Redesigning a nanobody against a DinB superfamily protein

The target is a DinB superfamily protein from Bacteroidota, or possibly one domain of it. The site is a largely helical surface with adjoining loops, mixing hydrophobic and charged side chains.

Target sequence: MKEPQRILELFEDLYNGEPWLDITLFGTLQNITAEAAAEKKYPNRNSIWEITNHLILWRLSVLDRVKGHVIESPETNYFYPIEDTSPKAWAKTIDNLEYSEKEWMEFLNGLPPKKLDDVYINNGLTNYEHIHGIIQHDAYHLGQIVLLSKHSY

Starting nanobody sequence: EVQLQASGGGFVQPGGSLRLSCAASGYTISTLTMGWFRQAPGKEREFVSAIDSDDDGTTYYADSVKGRFTISRDNSKNTVYLQMNSLRAEDTATYYCAPVFIINGRVIYAFYSYWGQGTQVTVSS

Residues are numbered sequentially along each chain, not by an antibody scheme. All structures and binding effects are computed estimates, untested by experiment. Each design is compared with its parent sequence, the best one so far.

Q: In which direction do T33E, D56W and F101L together push binding?

A: Nowhere; predicted binding stays about level, and the parent sequence is kept. In CDR1, Glu33 turns a hydrogen bond with target Lys92 into a salt bridge. In CDR3, the smaller Leu101 keeps target Leu57 and Asn96 but loses Asn53 and Ile56. Trp56 in CDR2 finds no lasting partner. Gains and losses may cancel.

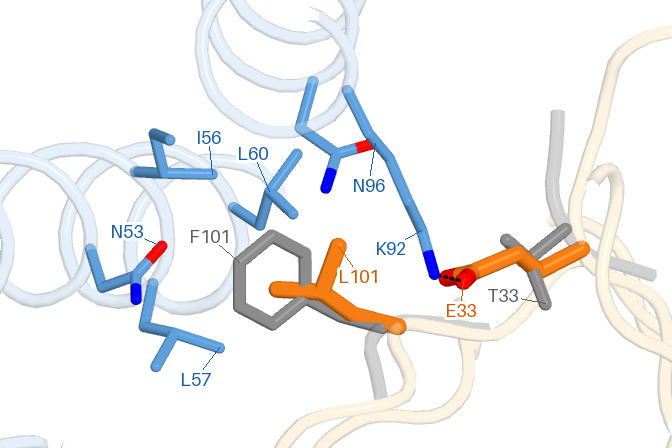
F101L and T33E, old side chains gray and new ones orange, with target residues including Asn53, Leu57 and Lys92 in blue. Dashes in these pictures mark polar contacts in a single prediction; the description keeps to bonds found in a majority of the models.

Q: Would I103L be expected to raise or lower binding?

A: Raise it, most likely, and it is carried forward. In CDR3, Ile103 lies against target Asn53 and Tyr80, whereas leucine touches only Tyr80. Its different branching may fit the aromatic ring more comfortably, though the contacts alone do not explain the gain.

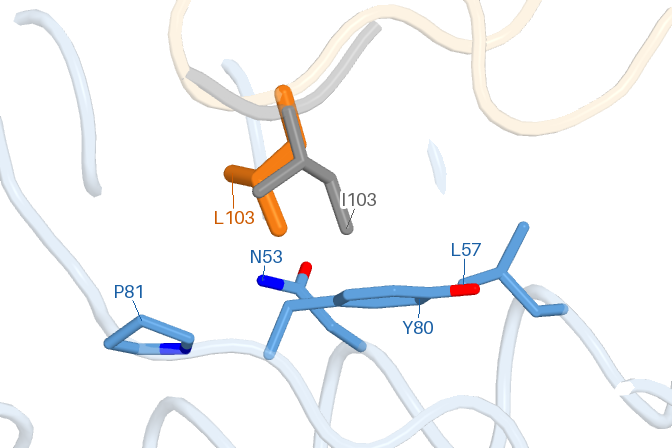
I103L beside target Asn53, Leu57, Tyr80 and Pro81.

Q: Is D54R expected to enhance or reduce affinity?

A: It is expected to reduce it. This CDR2 position leaves target Lys88 to lie along Ala91 and Lys92 and form a salt bridge with Asp95. However, binder Tyr27 loses hydrogen bonds to target Tyr99 and Glu103, and binder Phe111 loses target Leu63, which may outweigh the new charge pair.

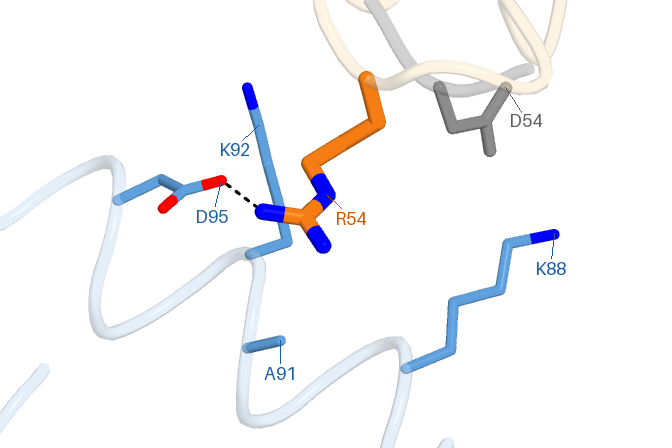
D54R with target Lys88, Ala91, Lys92 and Asp95.

Q: Would T28S make the nanobody bind any differently?

A: Yes, more weakly, by prediction. Neither residue at this CDR1 position holds a contact with the target. Neighboring Tyr27 loses its hydrogen bond to target Tyr99, so threonine's methyl group may help shape the loop.

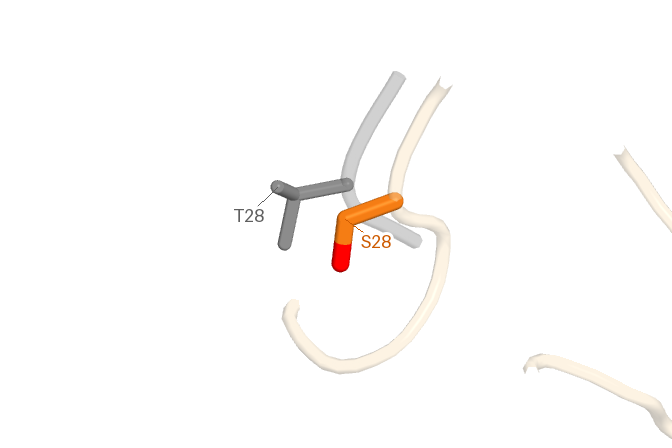
T28S, with no target residue near enough to draw.

Q: How do T31V, F101L and I108F change affinity?

A: They are predicted to lower it sharply. Val31 in CDR1 gives up a glancing contact with target Lys92. Binder Leu101 leaves target Asn53, Ile56 and Leu57 for Leu60, while Phe108 in CDR3 meets the same target Leu57 and Tyr80 as isoleucine. Disturbed CDR3 packing is plausible, but no single substitution can be blamed.

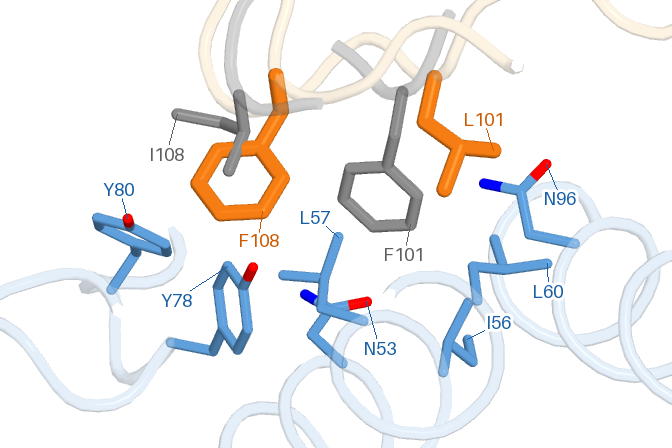
F101L and I108F among target residues including Ile56, Leu57, Leu60 and Tyr80.

Q: In which direction do I102V, L103I and Y109K, all in CDR3, push binding?

A: Steeply downward, in the prediction. Binder Tyr109 rests on target Leu60, Ser61 and Ile71 and hydrogen-bonds to Asp64; lysine here reaches only Leu57 and Ser61. L103I also undoes the earlier gain, while binder position 102 has no stable contact either way.

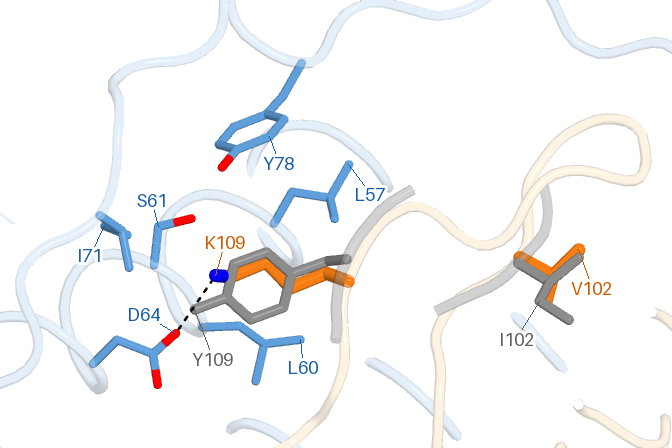
Y109K and I102V with target residues including Leu60, Ser61, Asp64 and Ile71.

Q: Would Y109K alone be expected to raise or lower binding?

A: Lower it, most likely. Lysine now forms a salt bridge with target Asp64 and touches Leu60, but loses Ser61 and Ile71. Binder Tyr27 also loses its hydrogen bonds. In this parent sequence, the charge pair seems a poor exchange for the broad ring.

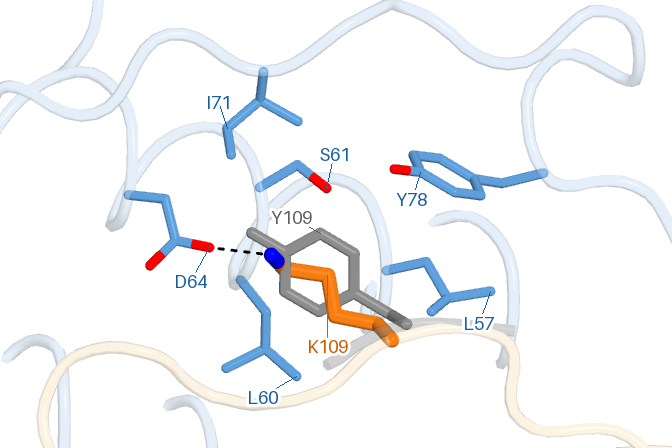
Y109K facing target Leu57, Leu60, Ser61, Asp64, Ile71 and Tyr78.

Q: Are V100A, N104G and Y109P together expected to enhance or reduce affinity?

A: They are expected to reduce it. The nanobody shifts on the target, and Pro109 keeps none of tyrosine's contacts. Binder Asn104 hydrogen-bonds to the target backbone at Pro81 and Glu83; glycine instead uses its own backbone to reach that of Glu83 and Asp84. Binder position 100 stays out of regular contact. Glycine and proline may both reshape CDR3.

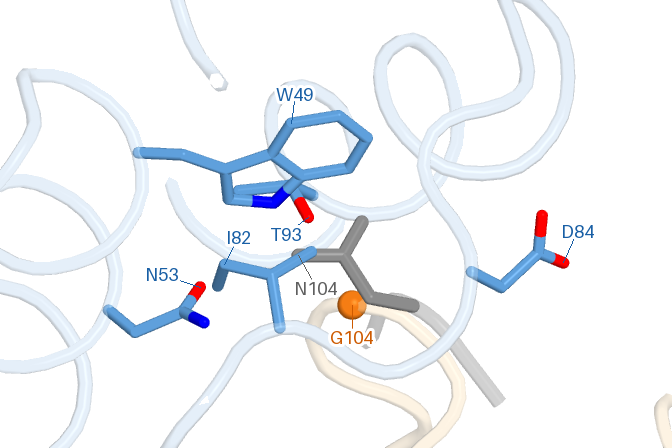
N104G, with the old binder laid onto the new pose, near target Trp49, Asn53, Ile82, Asp84 and Thr93.

Q: Would T33A, Y109H and F111L make the nanobody bind any differently?

A: Yes, far more weakly, as modeled. Ala33 cannot keep threonine's hydrogen bond to target Lys92. His109 still bonds to target Asp64 but misses Ile71. In CDR3, Leu111 keeps target Tyr99 and gains Leu60, but loses Leu63, Asp64 and Glu103. Losses from these smaller side chains may add up.

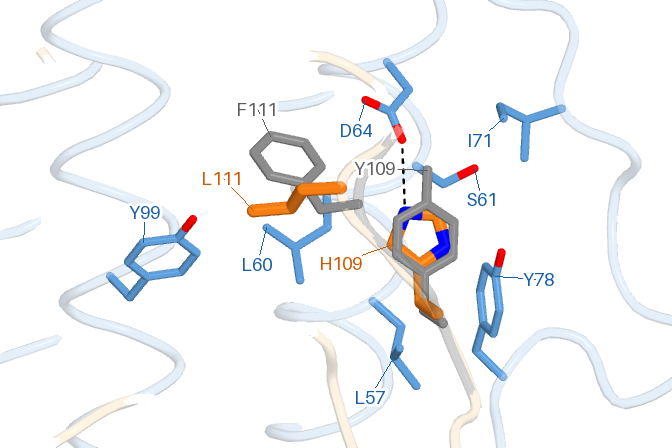
Y109H and F111L with target residues including Leu60, Asp64, Ile71 and Tyr99.

Q: How does Y109L change affinity?

A: It is predicted to lower it greatly. Leucine sits against target Leu57 and Leu60, but loses Ser61 and Ile71 and has no polar group for Asp64. Since lysine alone costs less, a partner for that aspartate appears to matter.

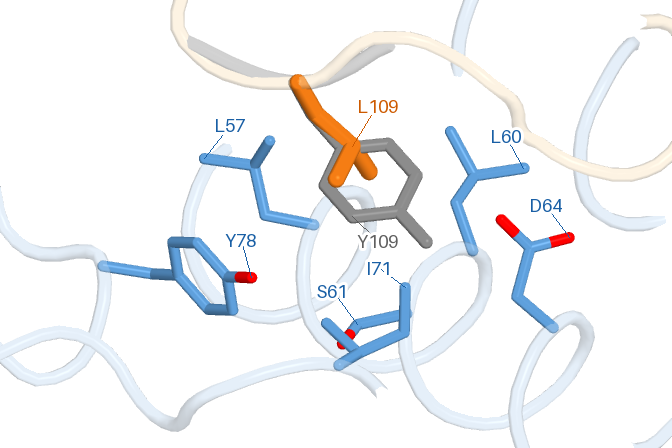
Y109L near target residues including Leu57, Leu60, Ser61 and Asp64.

Q: In which direction does Y114W push binding?

A: Downward, by prediction. At the end of CDR3, tryptophan still touches target Glu103 but moves its hydrogen bond from there to Tyr99. Binder Tyr27 and Thr33 lose their hydrogen bonds, suggesting that the bulkier ring unsettles CDR1.

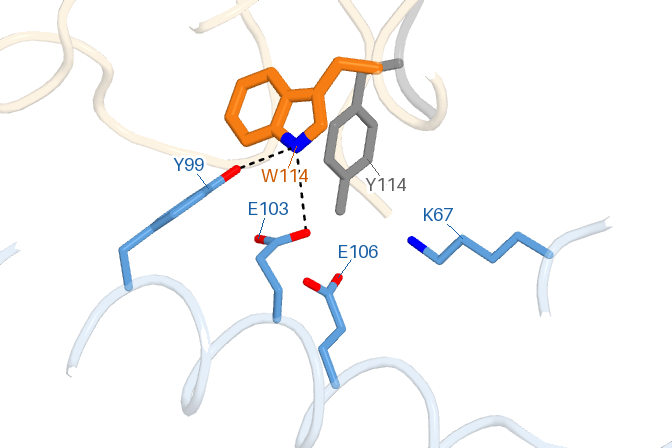
Y114W with target Lys67, Tyr99, Glu103 and Glu106.

Q: Would D54R, Y109K and Y114D together be expected to raise or lower binding?

A: Raise it, most likely, and all three join I103L in the parent sequence. Arg54 forms a salt bridge with target Asp95, and Lys109 with target Asp64. Asp114 leaves target Glu103 and grazes Lys67 and His69. Binder Val2 settles against target Tyr99 and Lys102, although Tyr27 and Thr33 in CDR1 lose hydrogen bonds. D54R and Y109K each hurt alone, so their effect depends on context. Aspartate may favor an arrangement that suits them, but it is not tested alone.

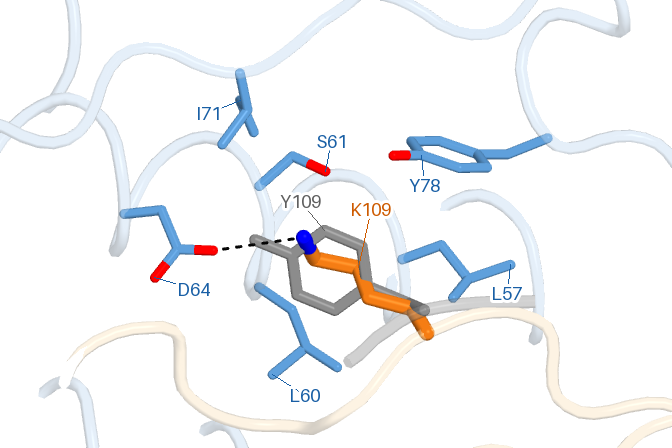
Y109K among target residues including Leu57, Leu60 and Asp64.

Q: Is Y112S expected to enhance or reduce affinity?

A: It is expected to enhance it, and it is kept. This CDR3 position gives up a hydrogen bond to target Tyr99 and only brushes Asp64. Yet binder Ser113 gains a backbone hydrogen bond to target Asp64, binder Asp114 a salt bridge with target Lys67, and binder Glu1 a backbone hydrogen bond to target Glu106. The small side chain probably lets its neighbors settle closer.

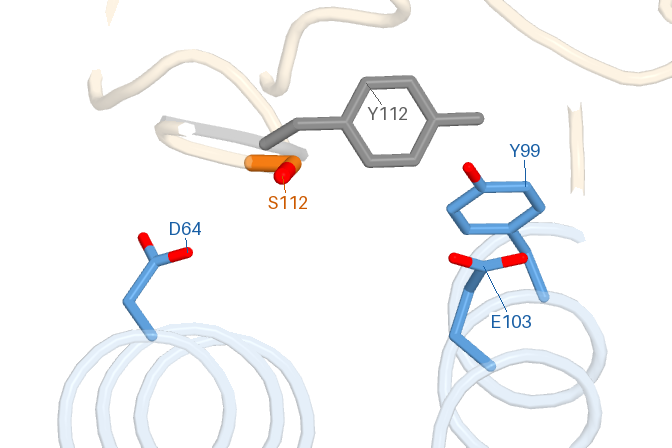
Y112S with target Asp64, Tyr99 and Glu103.

Q: Would D56E make the nanobody bind any differently?

A: No, predicted binding is essentially unchanged, and Asp56 stays. The longer glutamate loses the salt bridge that this CDR2 position now makes with target Lys92, suggesting that the pair contributes little.

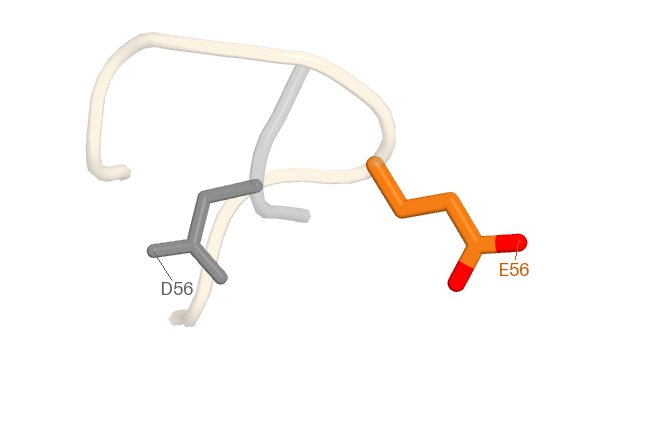
D56E, with the old binder laid onto the new pose and no target residue close enough to draw.

Q: How does F111G change affinity?

A: It is predicted to lower it. The phenylalanine ring covers target Leu60, Asn96 and Tyr99, whereas glycine offers only a backbone hydrogen bond to Tyr99. Binder Ser113 also loses its backbone bond to target Asp64. Lost hydrophobic packing and a looser loop are likely causes.

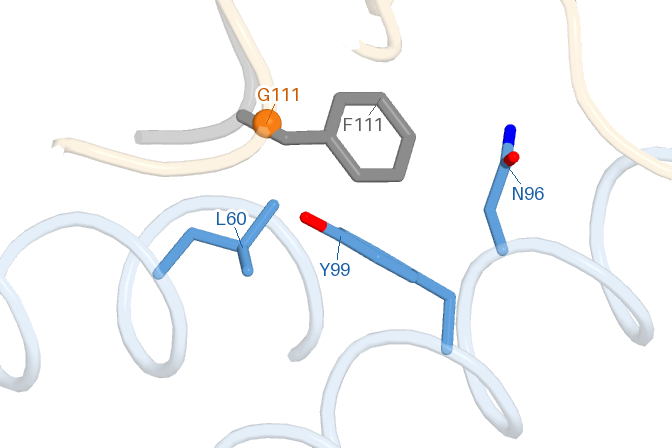
F111G beside target Leu60, Asn96 and Tyr99.

The best design overall carries D54R, I103L, Y109K, Y112S and Y114D. It is predicted to bind far better than the starting nanobody, with a confidently modeled interface.

Final sequence: EVQLQASGGGFVQPGGSLRLSCAASGYTISTLTMGWFRQAPGKEREFVSAIDSRDDGTTYYADSVKGRFTISRDNSKNTVYLQMNSLRAEDTATYYCAPVFILNGRVIKAFSSDWGQGTQVTVSS

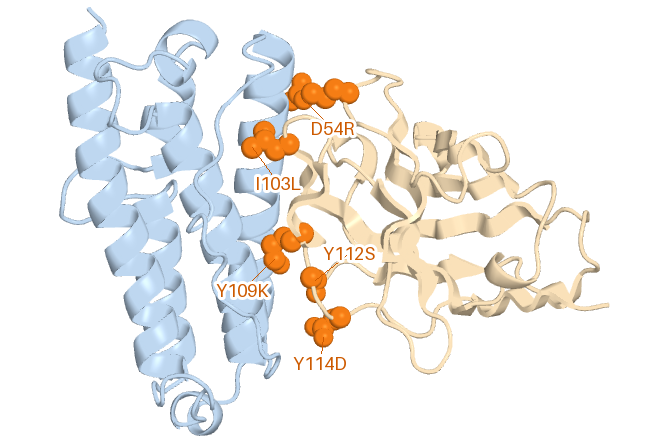
The final complex, target pale blue and binder pale orange, with side chains that differ from the start as orange spheres.

The predictions favor a hydrophobic CDR3 core: Phe101 on target Asn53, Ile56 and Leu57, Leu103 and Ile108 on target Tyr80, and Phe111 on target Leu60 and Tyr99. Binder Asn104 holds the target's loop backbone. Around this core, they favor complementary charges introduced together, with Arg54 facing target Asp95, Lys109 facing target Asp64 and Asp114 facing target Lys67. In that setting, a small serine suits binder position 112.

They disfavor stripping the ring from binder Phe111, leaving position 109 without a polar group for target Asp64, enlarging position 114 to tryptophan, trimming Thr28 to serine, and adding Arg54 or Lys109 alone. A new salt bridge is best judged alongside what it costs elsewhere in the interface.